The target is a DUF6916 domain-containing protein from Alphaproteobacteria.

Target sequence: MLLLKPEDFEAWVGKQVRVATIPHAVEVTLVEVKRANYVHDLRDPFSLFFESPLGVSLIDGNYEFDCGKGGPHVIAITQLKPQGDRRVYQAVFN

Starting nanobody, numbered sequentially along its chain: QVQLQESGGGLVQAGGSLRLSCAASGSDSRITVFGWYRQAPGKQREFVAISVDGYINIAGSVKGRFTISRDNAKNTVYLQMNSLEPEDTAVYYCNVALKGKNYWGQGTQVTVSA

The two are predicted to dock like this:
């Protein structure tokens, strides 16, 4: 099975990423690969953070993202509170 | 087009287990992406688990306690929830992603009492 790792995404930080949506694909920007350290976890989980302009909105769900080594990948995202004039999305991996 | 029916929610004491099911119907294409999200009162909806042909991903807060599985012949995804905690109380939503579109179930309530 393919195990996605934070290293598989780091080359895409700062780049626009095509996301397969209906009726047309949209673009978001991968802005951060964040490794999480939990005191009670023995694994090294990570998150991807994406941003878009306010005029682009991905509702919560799973989409094909054209980023990451061996991509495209189906990635589950949740939309977070907007930051100023940008929408922010998080994908968690464990 | 795709219709989702969740079941298996309910009230359970902390430490208990529940198994959620979600049956998908109405697709003329093979469904390869199933997921679970949850939303507690007053909180933002959060990712729980996804099963894609070739890999599984699960939220860190439930890893080791929850397991996602699927029965492709029945177009059904399951969420086995063990060692439940009151913080797991939420409406759990099934999700299917197909050809760039996400489909959602109506949700099933899980309530974990101390």
């Amino acid at each position: 099975m393919l195990l996605l790792k934070p290293e598989d995404f780091e080359a895409w930080v700062g780049k626009q990423v095509r996301v397969a949506t209906i009726p047309h694909a949209v673009e978001v920007t991968l802005v951060e690969v964040k490794r999480a350290n939990y005191v009670h976890d023995l694994r090294d989980p990570f998150s991807l953070f994406f941003e878009s302009p306010l005029g682009v909105s991905l509702i919560d769900g799973n989409y094909e993202f054209d980023c990451g080594k061996g991509g495209p990948h189906v990635i589950a995202i949740t939309q977070l509170k907007p930051q100023g004039d940008r929408r922010v999305y998080q994908a968690v991996f464990n | 087009q795709v219709q989702l029916q969740e079941s298996g929610g309910g009230l359970v004491q902390a430490g208990g287990s529940l198994r959620l099911s979600c049956a998908a119907s109405g697709s003329d294409s093979r469904i390869t992406v199933f997921g679970w999200y949850r939303q507690a009162p007053g909180k933002q909806r959060e990712f729980v688990a996804i099963s894609v042909d070739g890999y599984i991903n699960i939220a860190g807060s439930v890893k080791g306690r929850f397991t996602i599985s699927r029965d492709n012949a029945k177009n059904t995804v399951y969420l086995q929830m063990n060692s439940l905690e009151p913080e797991d109380t939420a409406v759990y939503y099934c999700n299917v992603a197909l050809k760039g579109k996400n489909y959602w179930g109506q949700g099933t309530q899980v309530t974990v009492s101390a």

Every structure and binding outcome described here is a computational prediction, not a measurement.

The first mutant combines Lys99Tyr and Lys101Leu in the binder's CDR3 and is predicted to bind worse than the starting design. Both lysines only graze the target's Ile22, and with larger hydrophobic surfaces in their place the model finds no reliable arrangement of the complex. Such faint contacts do not explain the loss, and neither swap can be blamed alone. The starting design remains the running best.

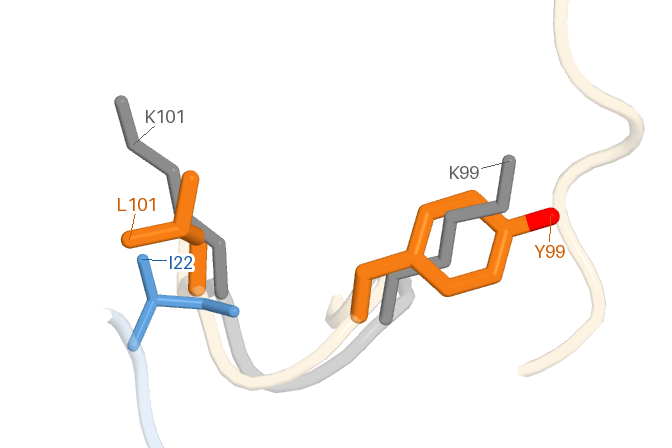
Lys99Tyr and Lys101Leu beside the target's Ile22, with old side chains in gray, new ones in orange and target residues in blue. Each close-up shows one of several predicted models, with close polar atoms joined by dashes; only those that persist from model to model count as bonds in the text.

Pairing Asn57Asp in CDR2 with Asn95Asp in CDR3 is predicted to be deleterious. The binder's Asn57 hydrogen-bonds to the backbone of target Val92 and Asn94 and rests against Phe93, while its Asn95 hydrogen-bonds to target Asn62. Aspartate has nearly the shape of asparagine, but it is charged and its side chain cannot donate a hydrogen bond. Either difference could be why the mutant has no dependable binding mode.

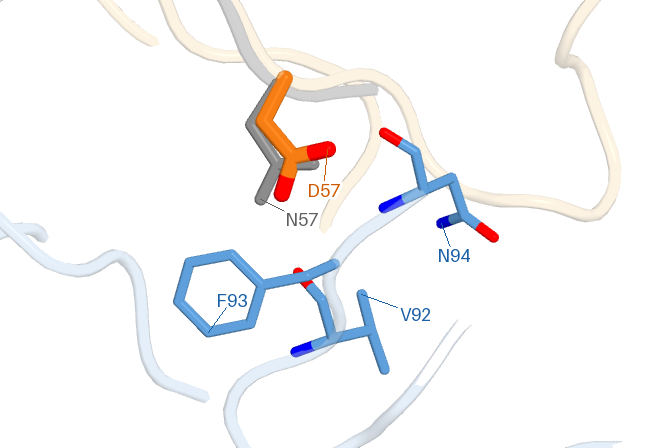
Asn57Asp near target Val92, Phe93 and Asn94, with the mutant laid onto the earlier design's pose.

Predicted affinity is also lower with Asn57Ile alone, which leaves the binder's placement uncertain. Isoleucine could in principle pack against the target's Phe93, but its side chain offers nothing to the backbone of Val92 and Asn94. This single swap suggests that the polar bonds of the asparagine matter more than added hydrophobic surface.

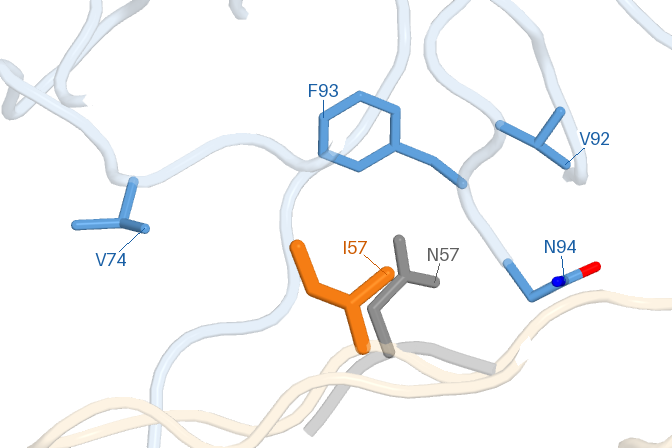
Asn57Ile with target Val74, Val92, Phe93 and Asn94.

Tyr55Phe in CDR2 together with Asn95Met is predicted to be damaging, and no convincing complex emerges. Phenylalanine lacks the hydroxyl with which the binder's Tyr55 bonds to the backbone of target Val74, and methionine lacks the amide with which Asn95 meets target Asn62. Both swaps remove a hydrogen-bonding group, so their separate costs are unknown.

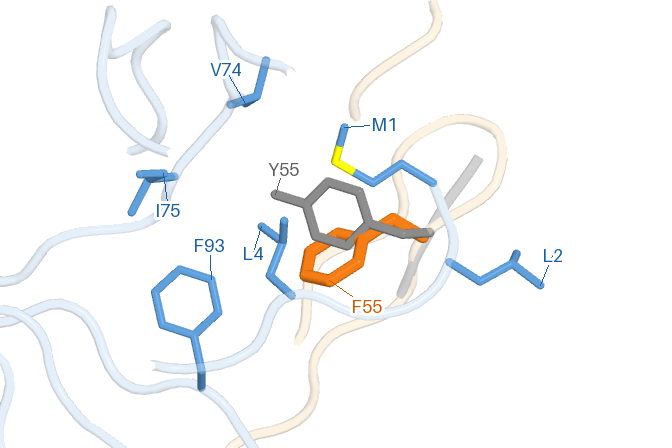
Tyr55Phe among target Met1, Leu2, Leu4, Val74, Ile75 and Phe93.

The Lys99Ile mutant is predicted to bind worse. A light brush with the target's Ile22 gives way to a complex that cannot be modelled with assurance. The contacts offer little explanation, although both isoleucine and the earlier tyrosine remove a positive charge, which may be useful at this edge of the interface.

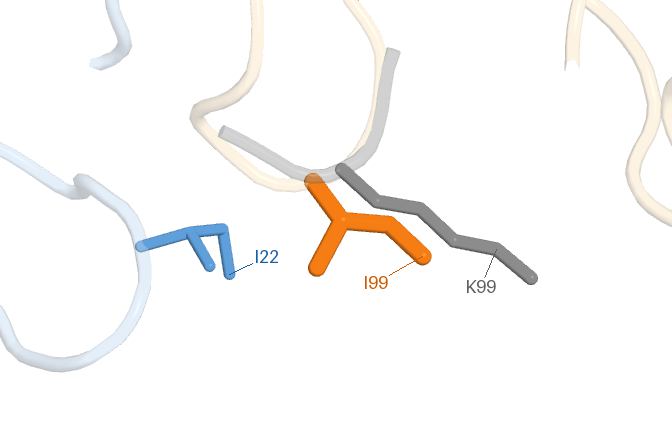
Lys99Ile next to target Ile22.

Asn57Leu is predicted to be deleterious, again without a settled binding mode. Leucine is closer to asparagine in outline than isoleucine is, yet it is equally unable to bond through its side chain to target Val92 and Asn94. Shape alone is apparently not enough here.

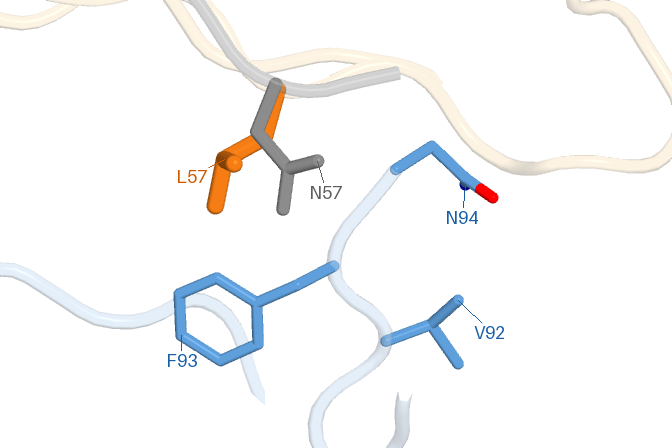
Asn57Leu facing target Val92, Phe93 and Asn94.

In CDR1, Val33Leu lowers predicted affinity. The binder's valine lies against target Asn62 and Val74, whereas the leucine mutant cannot be positioned reliably. Since both side chains are hydrophobic, the likely difficulty is that the longer, differently branched leucine fits the space poorly.

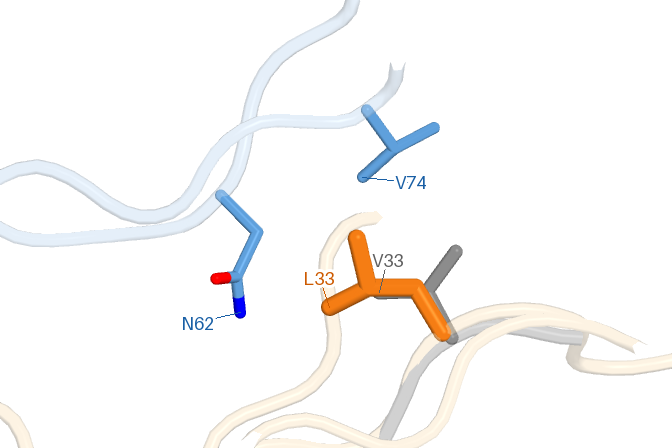
Val33Leu beside target Asn62 and Val74, with the mutant superimposed on the earlier design's pose.

The combination of Gly54Arg in CDR2 and Asn102Ile in CDR3 is predicted to be damaging. The binder's Gly54 forms a backbone-to-backbone hydrogen bond with target Leu2, and its Asn102 sits against Gly61 and Tyr63 while bonding to the backbone of Asn62. The mutant yields no trustworthy complex. Crowding by arginine and loss of the asparagine's amide are both plausible causes.

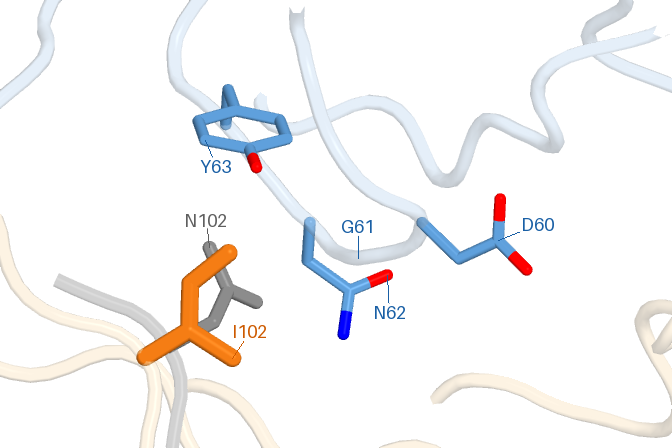
Asn102Ile with target Asp60, Gly61, Asn62 and Tyr63, the mutant being laid onto the earlier design's pose.

With Tyr55Gly and the CDR3 swap Gly100Asp, the binder is predicted to bind worse, and its placement is again unresolved. The first swap deletes the whole side chain that bonds to the backbone of target Val74. The second puts a negative charge where glycine only skims target Ala20, Thr21, Ile22 and Tyr63. The effects cannot be separated, and the starting design is still the running best.

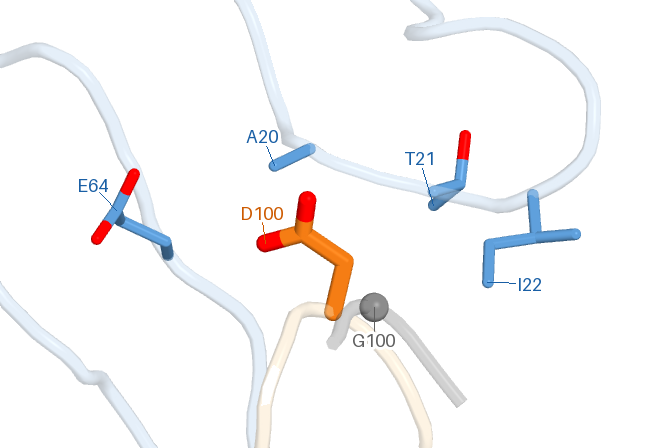
Gly100Asp near target Ala20, Thr21, Ile22 and Glu64.

Ala97Leu in CDR3 is predicted to be advantageous. Alanine touches only the target's Asn62, while leucine also reaches Tyr63 and Val74, probably filling space that a methyl group leaves empty. The surrounding interface adjusts as well. The binder's Tyr37 exchanges a hydrogen bond to the backbone of target Ile77 for one to Asn62, and its Tyr55 gains contact with target Leu4. Packing is lost between binder Val33 and target Asn62, and between binder Arg45 and target Asp60. This mutant becomes the running best.

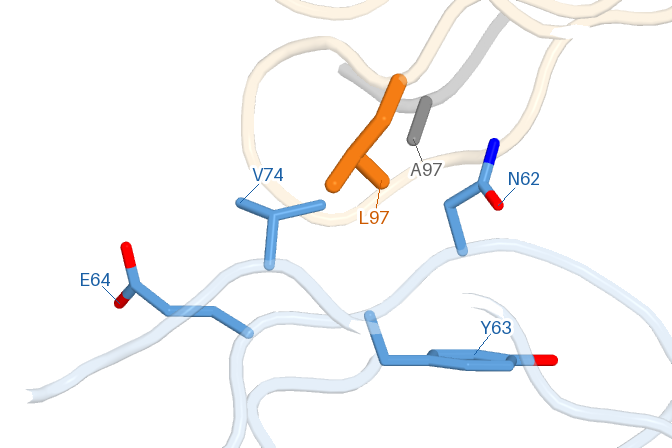
Ala97Leu among target Asn62, Tyr63, Glu64 and Val74.

On this new background, Asn102Ile alone is predicted to be severely deleterious. The asparagine lies against target Gly61 and Asn62 and hydrogen-bonds to the backbone of the latter, but with isoleucine no credible complex is found. The position seems to need a polar group that can engage the target's main chain. This swap may therefore also have contributed to the earlier loss alongside Gly54Arg.

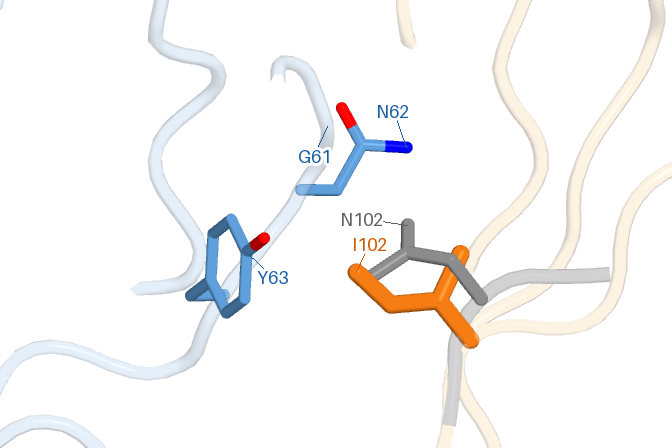
Asn102Ile against target Gly61, Asn62 and Tyr63.

Predicted affinity is higher with Gly100Lys. Where glycine merely approaches the target's loop from Ala20 to Ile22, lysine packs against Ala20 and Thr21, and elsewhere the binder's Phe47 gains contact with target Val92. Lysine's long aliphatic stem plausibly supplies surface that glycine lacks, while its charged tip can stay solvated. The swap joins Leu97 in the running best.

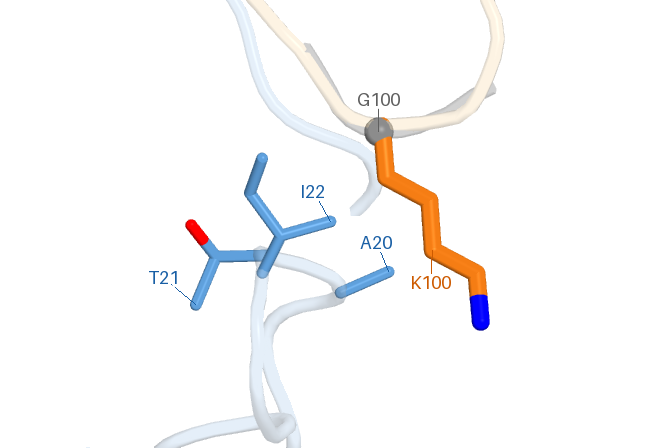
Gly100Lys alongside target Ala20, Thr21 and Ile22.

Gly54Asp is predicted to be beneficial. In the running best, Gly54 has only a glancing contact with target Met1 and Leu2. Aspartate packs against Leu2 and restores the backbone-to-backbone hydrogen bond seen in the starting design. Because that bond does not involve the carboxylate, the gain may come from a short side chain steadying the loop, since glycine is unusually flexible. Asp54 is carried forward.

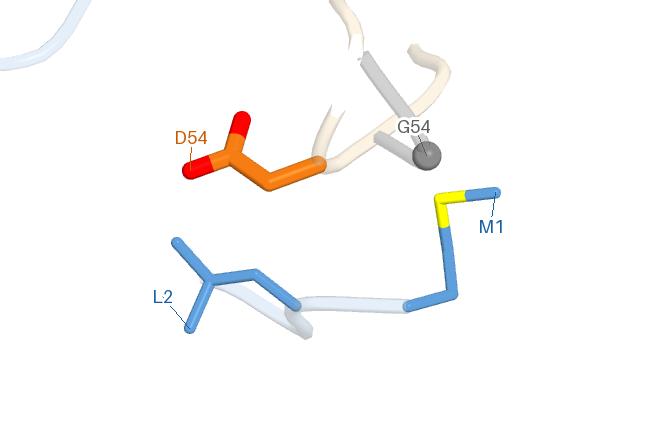
Gly54Asp beside target Met1 and Leu2.

The mutant carrying Ile58Tyr in CDR2 and Lys99Arg is predicted to bind better. Binder residue 58 keeps its main-chain hydrogen bond to target Asn94, and arginine grazes Ile22 just as lysine does. These unchanged contacts neither explain the gain nor show which swap is responsible. Arginine does preserve the positive charge that tyrosine and isoleucine remove at position 99. Both swaps enter the running best.

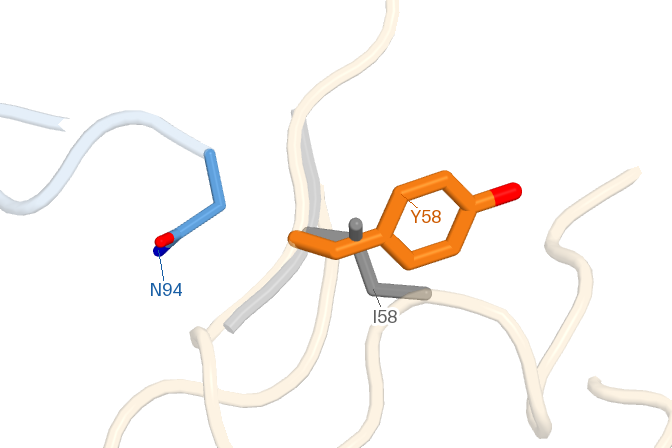
Ile58Tyr next to target Asn94.

Asp54Phe with Asn57Met gives a much lower predicted affinity. Phenylalanine loses both the backbone bond and the packing with target Leu2, keeping only a faint touch on Met1. Methionine lies against Phe93 and Asn94 but forms none of asparagine's hydrogen bonds to the target's backbone. The binder's Tyr37 also loses its bond to Asn62, and its Phe47 and Tyr55 part from Val92 and Leu2, respectively. New packing of binder Val33 on target Asn62 and binder Gln44 on target Leu80 evidently does not compensate. The result agrees with the other swaps at position 57, though phenylalanine may share the blame.

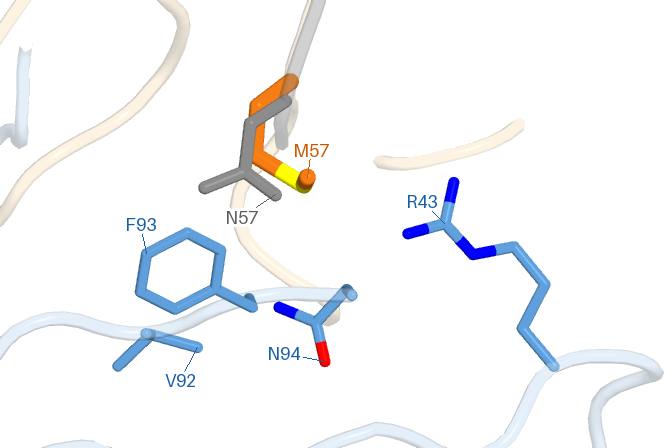
Asn57Met with target Arg43, Val92, Phe93 and Asn94.

Leu97Glu is predicted to be highly damaging. Leucine nestles against target Asn62, Tyr63 and Val74, whereas glutamate leaves the complex without a well-defined arrangement. Burying a carboxylate on this uncharged patch would be costly, and the nearby target Glu64 might repel it. Together with the gain over alanine, this points to a site that rewards hydrophobic bulk.

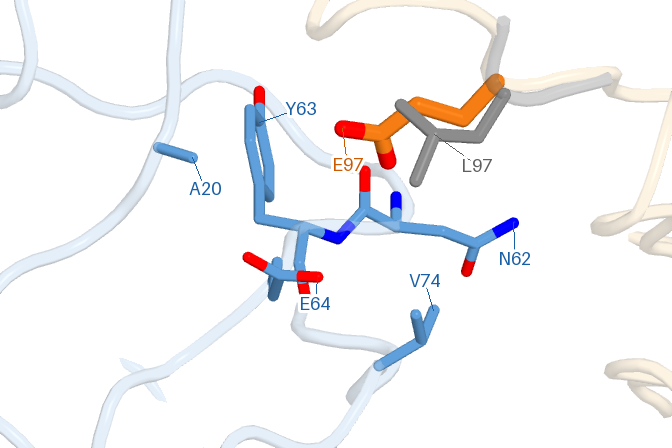
Leu97Glu among target Ala20, Asn62, Tyr63, Glu64 and Val74, with the mutant overlaid on the earlier design's pose.

The CDR2 pair Ile50Thr and Val52Thr is predicted to be advantageous. Ile50 simply packs against the target's Asn62, but threonine hydrogen-bonds to it. Thr52, close to valine in shape, maintains the contact with target Val74. The binder's Tyr37 gives up its own bond to Asn62 and packs against Asp60, while its Val33 and Tyr55 gain contact with Asn62 and Phe93, respectively. A better polar partner for Asn62 is an attractive explanation, but neither swap is tested alone. Both are kept in the running best.

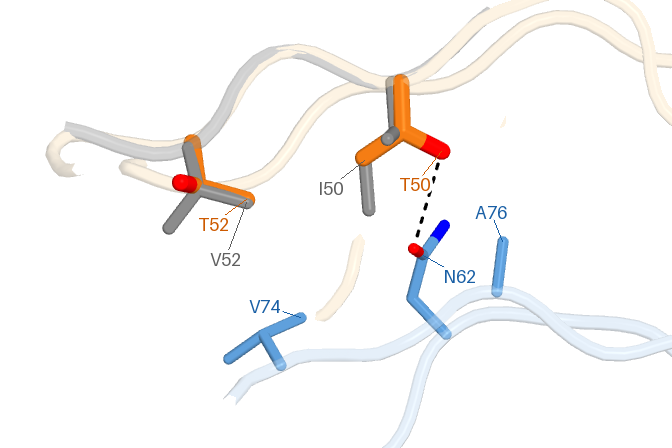
Ile50Thr and Val52Thr facing target Asn62, Val74 and Ala76.

Lys101Arg is predicted to be neutral. Lysine by now packs against the target's Ile22, and arginine touches it only lightly. The charge is conserved, and the precise packing at this position appears to matter little. The running best keeps its lysine.

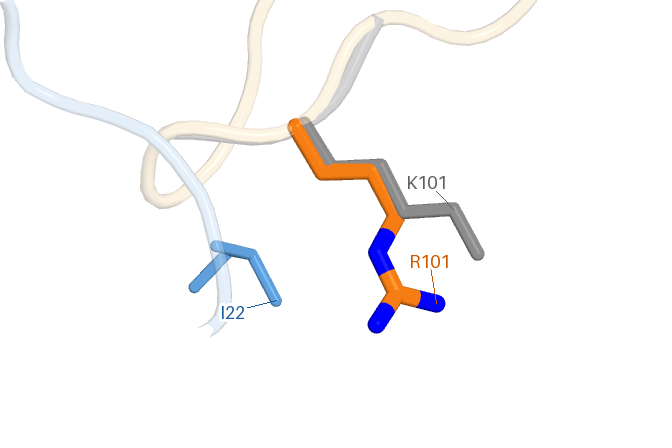
Lys101Arg beside target Ile22.

The best design overall thus carries Ile50Thr, Val52Thr, Gly54Asp, Ile58Tyr, Ala97Leu, Lys99Arg and Gly100Lys. It is predicted to bind far better than the starting nanobody, and its interface is modelled with confidence.

Final sequence: QVQLQESGGGLVQAGGSLRLSCAASGSDSRITVFGWYRQAPGKQREFVATSTDDYINYAGSVKGRFTISRDNAKNTVYLQMNSLEPEDTAVYYCNVLLRKKNYWGQGTQVTVSA

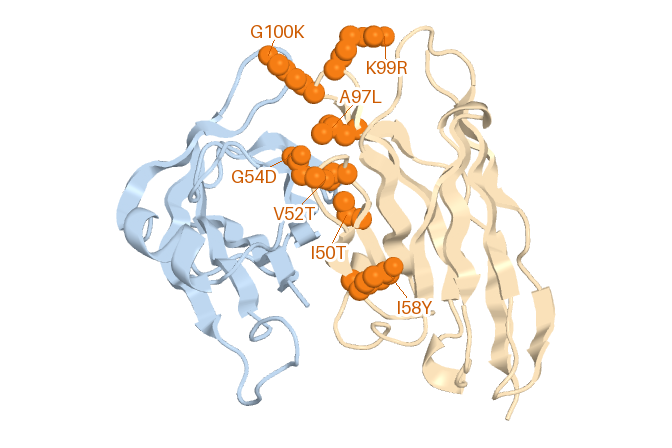
The whole final complex, with the target in pale blue, the binder in pale orange and the side chains that differ from the start as orange spheres.

For this target, the predictions favor a binder that satisfies exposed backbone groups with well-placed polar side chains. The clearest cases are binder Asn57, which bonds to target Val92 and Asn94, and binder Asn102, which bonds to the backbone of target Asn62. Hydrophobic replacements fare poorly at both. Binder Tyr55 bonds to the backbone of Val74 and packs against Leu2, Leu4 and Phe93, while Thr50 and Asn95 offer hydrogen bonds to Asn62, although swaps at these positions are only tested in pairs. The unaltered framework contributes too: Tyr37 bonds to the backbone of target Gly61 and Ile77, Arg45 forms a salt bridge with Asp60, Phe47 covers Ala76 and Val92, Lys63 engages Asn94, and Trp104 rests on Asp60 and Gly61.

Around the target's Asn62 and Val74, the predictions favor side chains of the right size, with leucine rather than alanine or glutamate at binder position 97, and valine rather than leucine at 33. At position 54 they favor a short aspartate that preserves the backbone bond to target Leu2, with weaker evidence against large residues. Beside the target's loop from Ala20 to Ile22, they favor long, positively charged side chains at binder positions 99 to 101. The changes to avoid are those that trade backbone hydrogen bonds for hydrophobic contact, place an acid at 97, or replace the basic residue at 99 with a hydrophobic one.